The target was the acyl carrier protein of Fructilactobacillus fructivorans: MDREIVFKKVAEITSNRFKVPVDKVTDDLNFTNDLGADFIDMAGFIVELEDEFGDVFTSENTENISDVSDLVDVIIRDTDPKSKKHISKK

The starting design was a 94-residue minibinder: PSPAMRAVAEMAEQIYNLLSENREYIVESAKKLPKKDREAFDRVYALVGERENADRYVDYLAKEGSEEEIQEQSQLLFHVLLPIVRILREKAAQ

Predicted structure:
């Protein structure tokens, strides 16, 4: 999936959930420092992102999510055909 | 306390509060989780499902926990917080 497309979808979800203008959602927007997100906020946000992008988040890859670029990178890495090593589902 | 220890203390309290407010609904819904996720839920429930247990768990880690143990517990708590939040989101959508 193209990064620009993923970023736009993430930015829309971020804007709606945290009540910020989508124009203010940049790669460097920090969920805790800029938006004051607590762990319940982040958990709910991740659940919402999973509804959009599928089961792309694990305990391991969510540990290091601080800003919007971290989220987008996780989604791109998991949905990128070249980075996935999987067998065709029947 | 370290950032990981602050995260553990905060998440333990948040999970305890969610369970206190919606205990029966969360417990019944957790029965539907995949086995691995249910086992993680049951483990966290034993640690922080009751006030006294949650306090003892946090105090023990703060006093006795290695950095590695505290980081592992932080990951476990967040792994269980996710399905709890999903369960409660489904309840709100009904």
């Amino acid at each position: 999936m193209d990064r620009e497309i993923v970023f736009k979808k993430v930015a829309e979800i971020t804007s709606n959930r945290f009540k910020v203008p989508v124009d203010k959602v940049t790669d460097d927007l920090n969920f805790t420092n800029d938006l004051g997100a607590d762990f319940i906020d982040m958990a709910g946000f991740i659940v919402e992102l999973e509804d959009e992008f599928g089961d792309v988040f694990t305990s391991e890859n969510t540990e290091n999510i601080s800003d919007v670029s971290d989220l987008v990178d996780v989604i791109i890495r998991d949905t990128d055909p070249k980075s996935k090593k999987h067998i065709s589902k029947k | 306390p370290s950032p990981a220890m602050r995260a553990v203390a905060e998440m333990a309290e948040q999970i305890y509060n969610l369970l206190s407010e919606n205990r029966e609904y969360i417990v019944e819904s957790a029965k539907k989780l995949p086995k691995k996720d249910r086992e993680a839920f049951d483990r966290v429930y034993a640690l922080v499902g009751e006030r006294e247990n949650a306090d003892r768990y946090v105090d023990y880690l703060a006093k006795e926990g290695s950095e590695e143990e505290i980081q592992e517990q932080s990951q476990l708590l967040f792994h269980v917080l996710l399905p709890i939040v999903r369960i409660l989101r489904e309840k709100a959508a009904q």

The site was a hydrophobic stretch of target helix, made of Phe39, Ile40, Ala43, Ile46 and Val47 and bordered by the acidic Asp38, Glu48, Glu50, Asp51 and Glu63. The binder met it with helices 1 and 5. All structures and binding effects here were computed and would need experimental confirmation. Each round began from the best design so far, the parent sequence.

Round 1 changed binder Leu81 to Tyr, Leu82 to Val and Arg86 to Tyr. The leucines had covered target Phe39, Ile40, Ala43 and Ile46, while the arginine lay on Val47 and paired with Glu50 and Asp51. For this binder, the combination greatly hindered predicted binding. No reliable pose emerged, and no single substitution could be blamed.

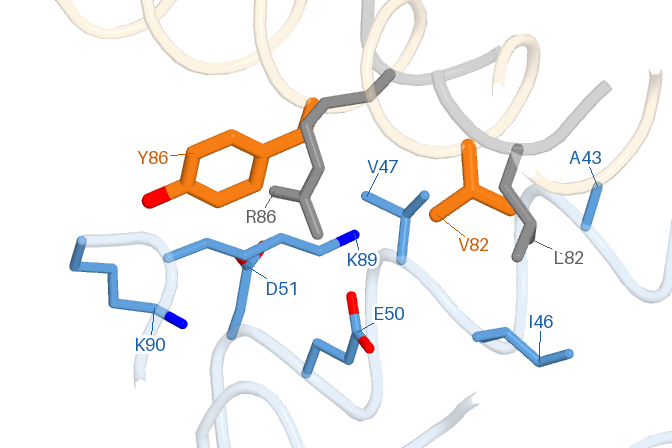
Leu82 to Val and Arg86 to Tyr near target Ala43, Ile46, Val47, Glu50 and Asp51, with old side chains gray, new ones orange and target residues blue. Dashes in these pictures mark polar contacts in a single prediction; only those that persist from model to model count as bonds in the text.

Round 2 tried Glu10 to Ser, Gln75 to Arg and Arg86 to Met. Glu10 had touched target Phe39 near the like-charged Asp38, Gln75 had hydrogen-bonded to target Glu63, and Arg86 had held its two salt bridges. Binding dropped sharply, per the model. The pose was uncertain, but methionine could not have kept those bridges.

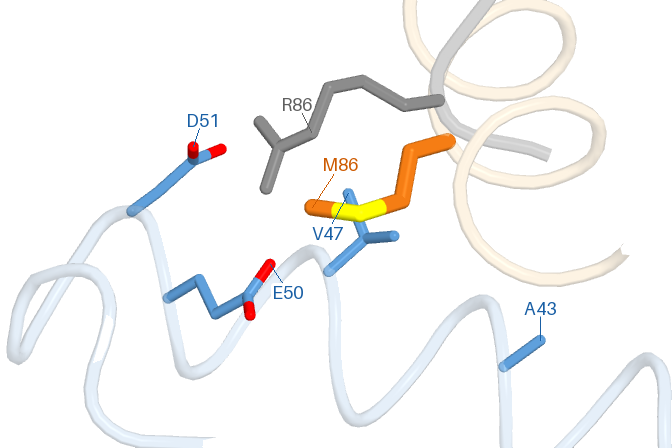
Arg86 to Met, overlaid on the parent pose, near target Val47, Glu50 and Asp51.

Round 3 changed only Arg86 to Asn, opposite target Val47, Glu50 and Asp51. This amounted to a predicted downgrade. Asparagine still touched Val47 but made neither salt bridge, suggesting that this acidic edge needed a long, positive side chain.

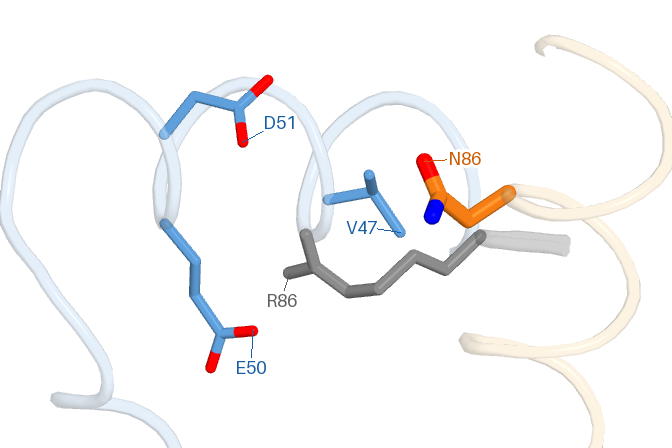
Arg86 to Asn beside target Val47, Glu50 and Asp51.

Round 4 changed Arg89 to Gly, removing a side chain that lay against target Val47 and Glu48 and paired with Asp51. There was reason to expect stronger binding, and this became the parent sequence. Glycine made no lasting contact, but the binder shifted. Gln14 reached target Phe39, Phe78 reached target Phe57, and Ser74 hydrogen-bonded to target Ser59. Ala7's contact and Gln75's hydrogen bond were lost, and Glu10 moved away from target Asp38. The benefit may have come from this resettling.

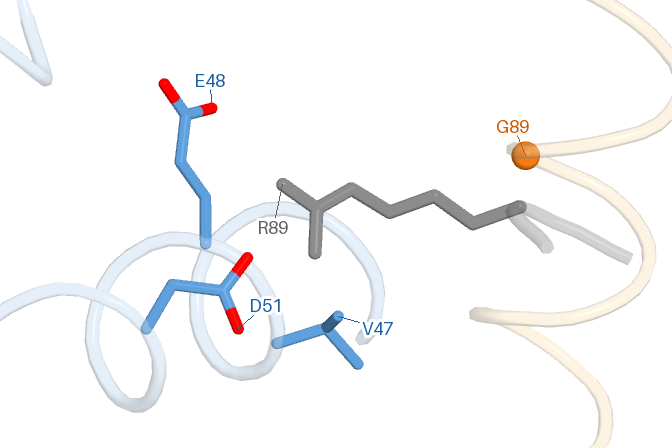
Arg89 to Gly beside target Val47, Glu48 and Asp51.

Round 5 combined Pro1 to Ser, Leu82 to Ile and Pro83 to Leu. Only Leu82 had steadily touched the target, at Ile46 and Val47. Modelled binding got better, and all three were carried forward. Ile82 sat on target Ala43 and Ile46, and the pose shifted again, undoing the contact changes round 4 had caused elsewhere. Removing a proline may have steadied helix 5, or isoleucine may have fitted better; neither was tested alone.

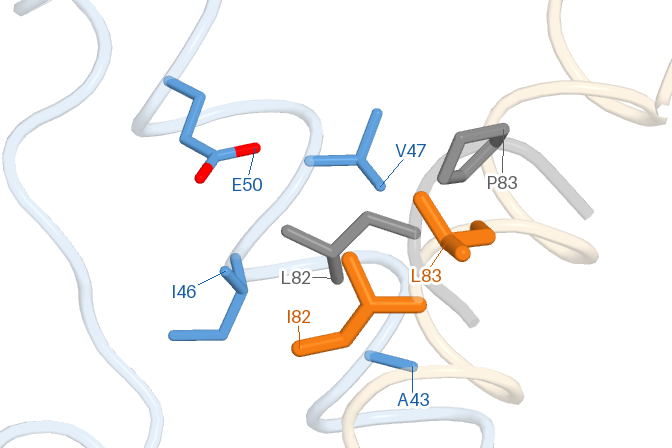
Leu82 to Ile and Pro83 to Leu near target Ala43, Ile46 and Val47.

Round 6 made Gln71 to Ser, Phe78 to Leu and Leu81 to Ala. Gln71 had no steady partner, whereas the other two covered target Phe39, Ile40, Met42 and Ala43. The set severely hindered predicted binding. Ser71 grazed target Glu63, Leu78 met Phe39 and Thr62, and Ala81 kept only Phe39. The smaller side chains probably left the hydrophobic patch underfilled.

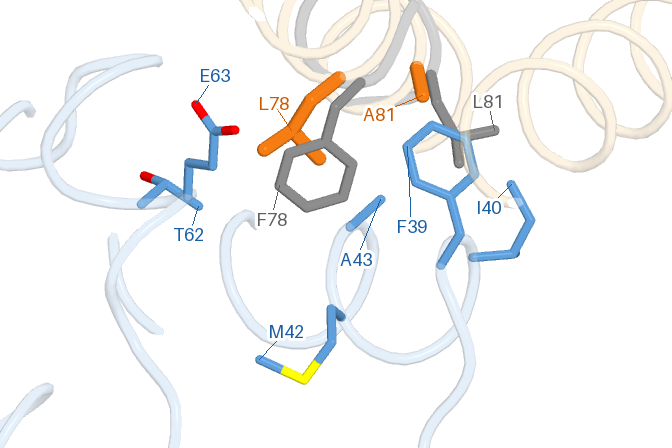
Phe78 to Leu and Leu81 to Ala near target Phe39, Ile40, Met42 and Ala43.

Round 7 tried Glu64 to Asn in helix 4, where the binder had no stable target contact. Computed binding held steady, and the parent sequence stayed. Asparagine found no partner either, which likely explained the indifference.

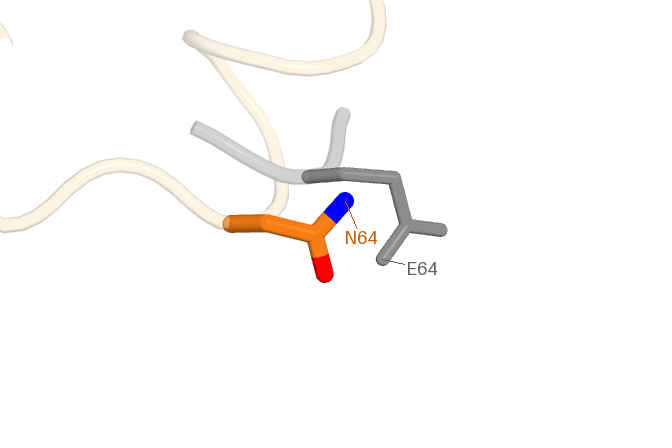
Glu64 to Asn, with no target residue close enough to draw.

Round 8 changed Glu68 to Lys, in helix 5 but also off the interface. The substitution was about neutral in the prediction and was not kept. Lysine made no lasting contact, so positive charge away from the target's acids apparently added little.

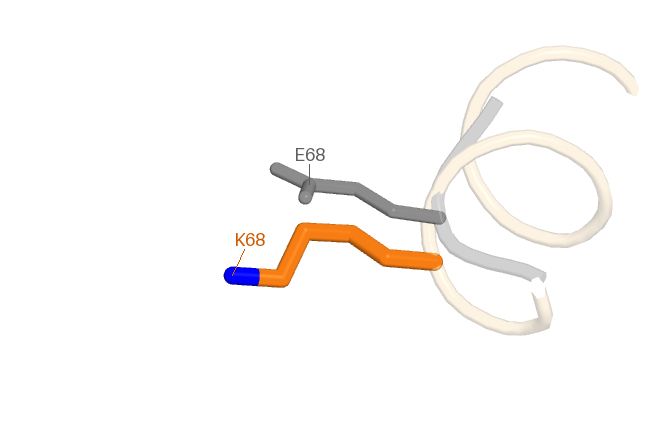
Glu68 to Lys, with no target residue close enough to draw.

Round 9 made Glu10 to Val, His79 to Tyr and Arg86 to Phe. Glu10 had rested on target Phe39, His79 had brushed Ser59, and Arg86 had supplemented its salt bridges with a hydrogen bond to the target Val47 backbone. Much weaker binding was expected. No dependable pose was found, though losing arginine's polar interactions was a plausible cause.

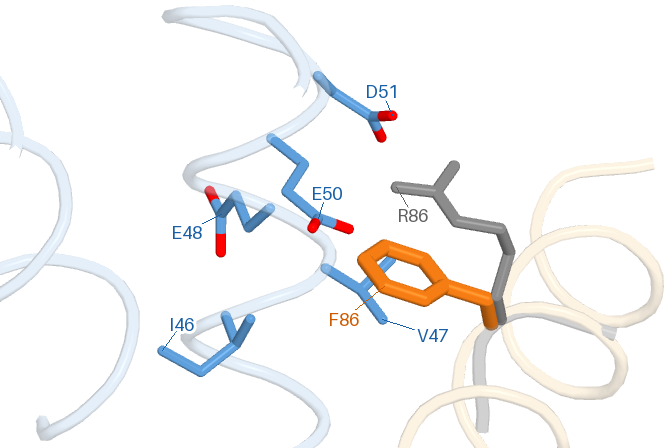
Arg86 to Phe, overlaid on the parent pose, near target Val47, Glu50 and Asp51.

Round 10 combined Ala7 to Gln, Gln14 to Ser and Leu81 to Ile. Ala7 had touched target Phe39, Gln14 target Ile40, and Leu81 both of those plus Ala43. Predicted binding got worse. Gln7 and Ser14 only skimmed their partners and Ile81 retained just Phe39, so looser packing around Ile40 may have outweighed contacts gained elsewhere.

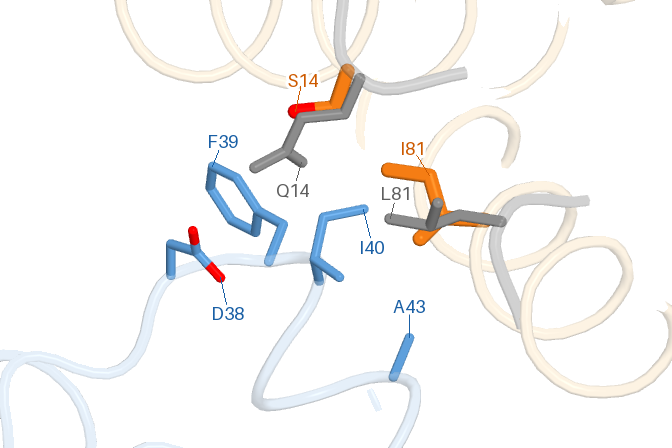
Leu81 to Ile and Gln14 to Ser near target Phe39, Ile40 and Ala43.

Round 11 made Glu10 to Gln, Gln71 to Ile and Leu81 to Phe. Glu10 and Leu81 had shared target Phe39, while Gln71 stood clear. Together these badly hindered modelled binding. Gln10 and Phe81 kept the old packing partners, but Ala7 lost Phe39 and Gln75 lost target Glu63. The larger ring perhaps disturbed the seating of both helices.

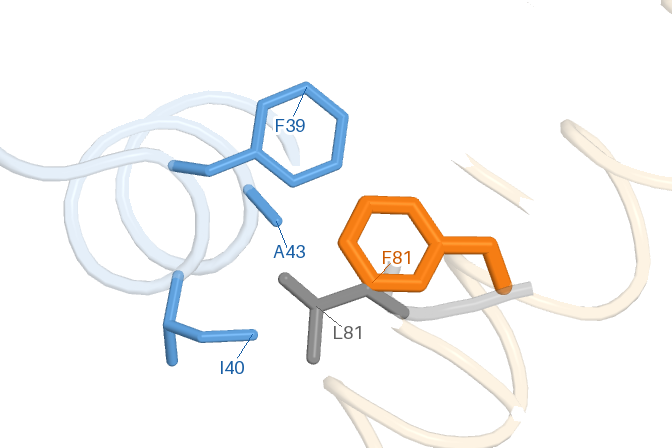
Leu81 to Phe beside target Phe39, Ile40 and Ala43.

Round 12 tried Met11 to Phe alone, at another contact with target Phe39. Binding fell steeply, per the model. The new ring touched Phe39, but binder Ala7 and Phe78 no longer did. Flexible methionine probably let several side chains share the target ring, whereas rigid phenylalanine crowded them out.

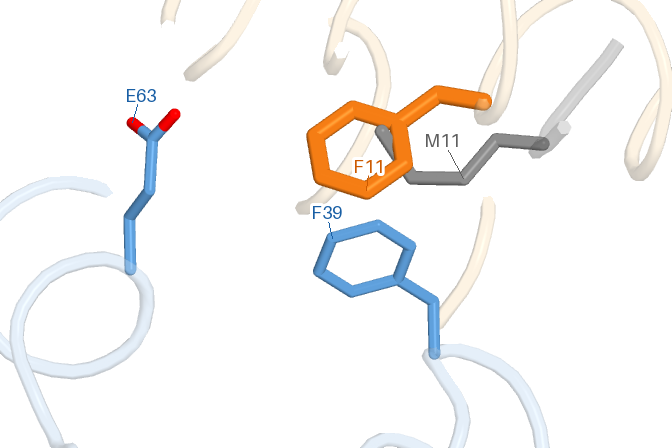
Met11 to Phe with target Phe39 and Glu63.

Round 13 changed Ala7 to Thr and Glu10 to Gln, both on target Phe39, and Leu18 to Ile, at the fringe of target Ile40. This was a predicted downgrade. Thr7 and Gln10 stayed on Phe39 and Ile18 settled against Ile40, but binder Phe78 lost Phe39. That loss may have outweighed any relief from removing the charge near target Asp38.

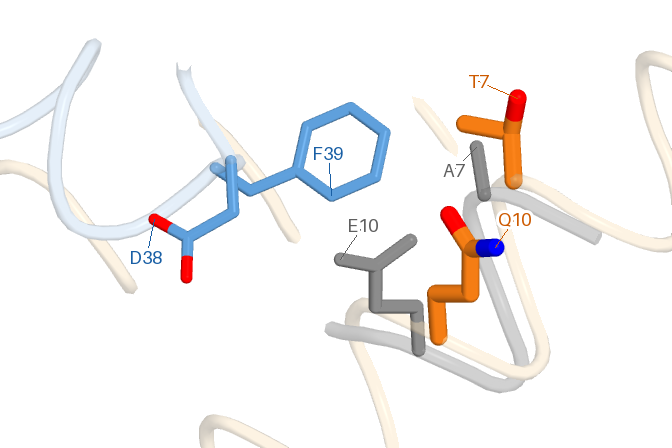
Glu10 to Gln and Ala7 to Thr beside target Asp38 and Phe39.

Round 14 altered three side chains around target Phe39: Met11 to Val, Phe78 to Leu and Leu81 to Met. There was reason to expect far weaker binding. The binder could not be placed reliably, but since all three remained hydrophobic, size and shape presumably mattered too.

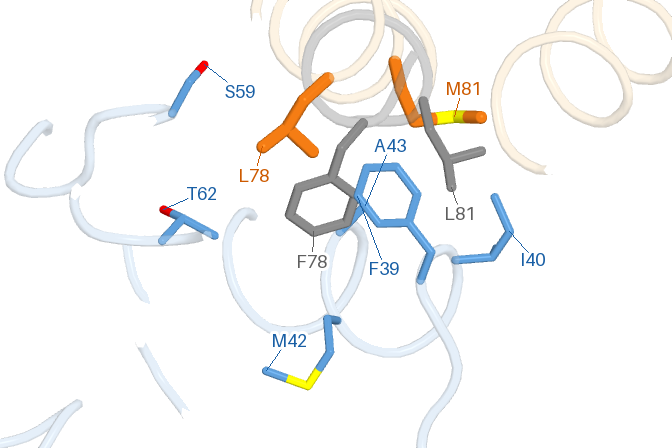
Phe78 to Leu and Leu81 to Met near target Phe39, Ile40, Met42 and Ala43.

Round 15 made Glu10 to Asp, His79 to Phe and Leu81 to Asn. Glu10 and Leu81 had lain on the hydrophobic patch, with His79 just reaching target Ser59. Computed binding got much worse. Phe79 met target Thr58 and Ser59, but Asp10 only grazed Ile40, Asn81 kept only Ala43, and binder Arg86 lost its bonds to Val47 and Asp51. A polar amide probably suited the patch poorly.

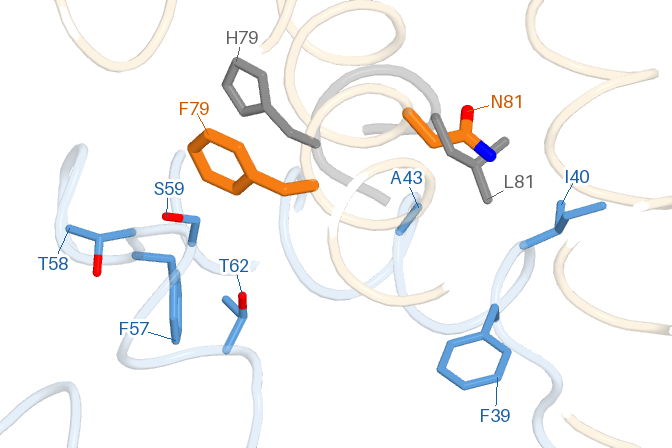
Leu81 to Asn and His79 to Phe near target Phe39, Ala43, Thr58 and Ser59.

Round 16 combined Glu10 to Phe, Gln75 to Asn and Phe78 to Tyr. Gln75 had bonded to target Glu63, and the others had shared Phe39, with Phe78 also covering Met42 and Ala43. The trio strongly hindered predicted binding. Without a trustworthy pose, the contacts offered no explanation.

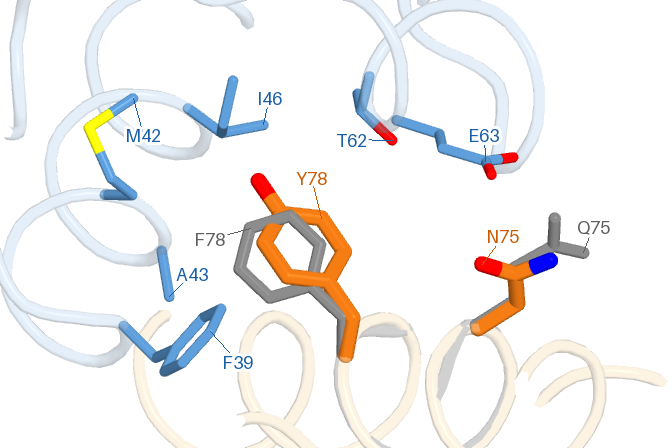
Phe78 to Tyr and Gln75 to Asn, overlaid on the parent pose, near target Phe39, Met42 and Glu63.

Round 17 tried Gln14 to Met, Asn17 to Gly and Gln75 to Arg. Gln14 had touched target Ile40, Asn17 had no steady partner, and Gln75 had bonded to target Glu63. Binding rose, per the model, and this became the parent sequence. Met14 spread across target Asp38, Phe39 and Ile40, while Arg75 lay against Ser59 and formed a salt bridge with Glu63. Gly17 stayed clear, and binder Glu10 was no longer close to Asp38. Wider hydrophobic cover and the new charge pair could both have contributed.

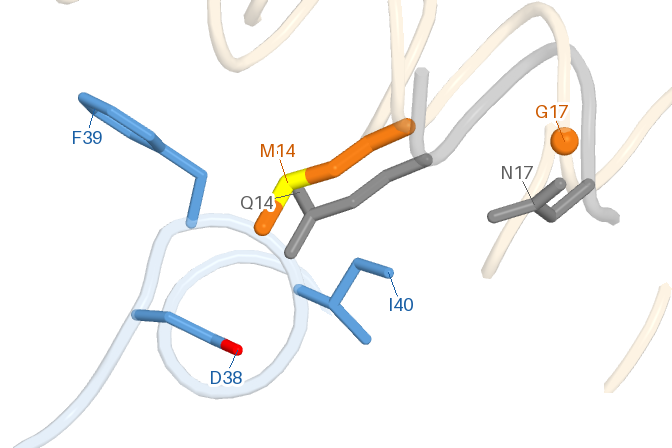
Gln14 to Met and Asn17 to Gly near target Asp38, Phe39 and Ile40.

Round 18 made Met11 to Leu, Met14 to Leu and Ile82 to Lys. Both methionines had touched target Phe39, and Ile82 had covered Ala43 and Ile46. This was a large predicted downgrade. Lys82 paired with target Glu50 and bonded to the Phe57 backbone, but the pose moved, Leu11 lost contact, Leu14 kept only Phe39, and binder Arg75 lost its packing. The new polar bonds apparently could not repay those losses.

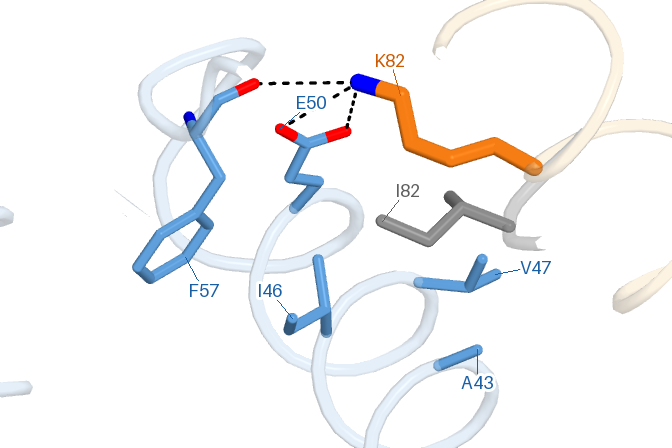
Ile82 to Lys near target Ala43, Ile46, Glu50 and Phe57.

Round 19 combined Glu10 to Arg, Gln71 to Leu and Arg86 to Tyr. Glu10 had touched target Phe39, Gln71 had grazed Glu63, and Arg86 had held Val47 and Glu50. Far weaker binding was expected. No clear pose emerged, though the missing salt bridge was again a reasonable suspect.

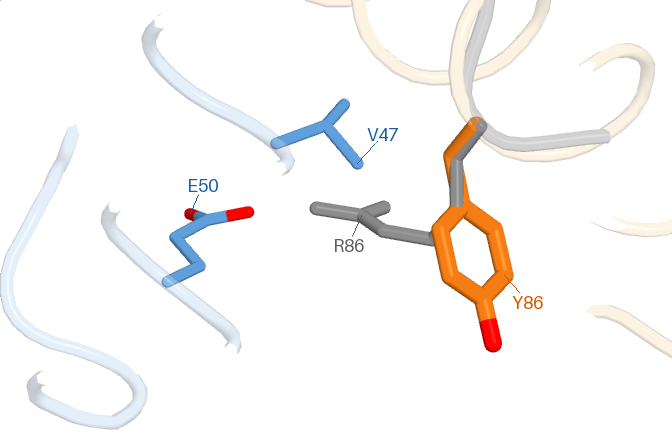
Arg86 to Tyr, overlaid on the parent pose, beside target Val47 and Glu50.

The best design came from round 17 and was predicted to bind far better than the start. It carried Pro1 to Ser, Gln14 to Met, Asn17 to Gly, Gln75 to Arg, Leu82 to Ile, Pro83 to Leu and Arg89 to Gly.

Its sequence was: SSPAMRAVAEMAEMIYGLLSENREYIVESAKKLPKKDREAFDRVYALVGERENADRYVDYLAKEGSEEEIQEQSRLLFHVLILIVRILGEKAAQ

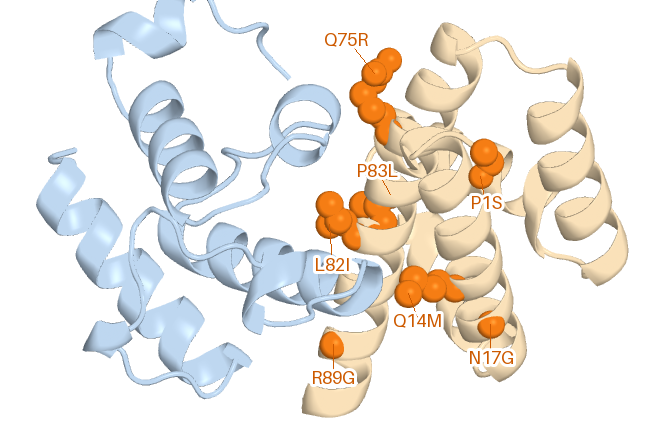
The final complex, with the target pale blue, the binder pale orange and side chains differing from the start as orange spheres.

The predictions favored a closely fitted hydrophobic face around target Phe39, Ile40 and Ala43. On the binder, that meant a small Ala7, flexible methionines at 11 and 14, Phe78 reaching from target Phe39 to Ile46 and Thr62, and aliphatic Leu81, Ile82 and Val85. Arginines at 75 and 86 flanked this face and paired with target Glu63 and Glu50, whereas position 89 did better as glycine than arginine.

The clearest things to avoid, each tested alone, were a bulky ring at 11 and trading Arg86 for a short, neutral side chain. Every variant that replaced Glu10, Phe78 or Leu81, or put lysine at 82, also lost predicted binding, although those substitutions always came with others.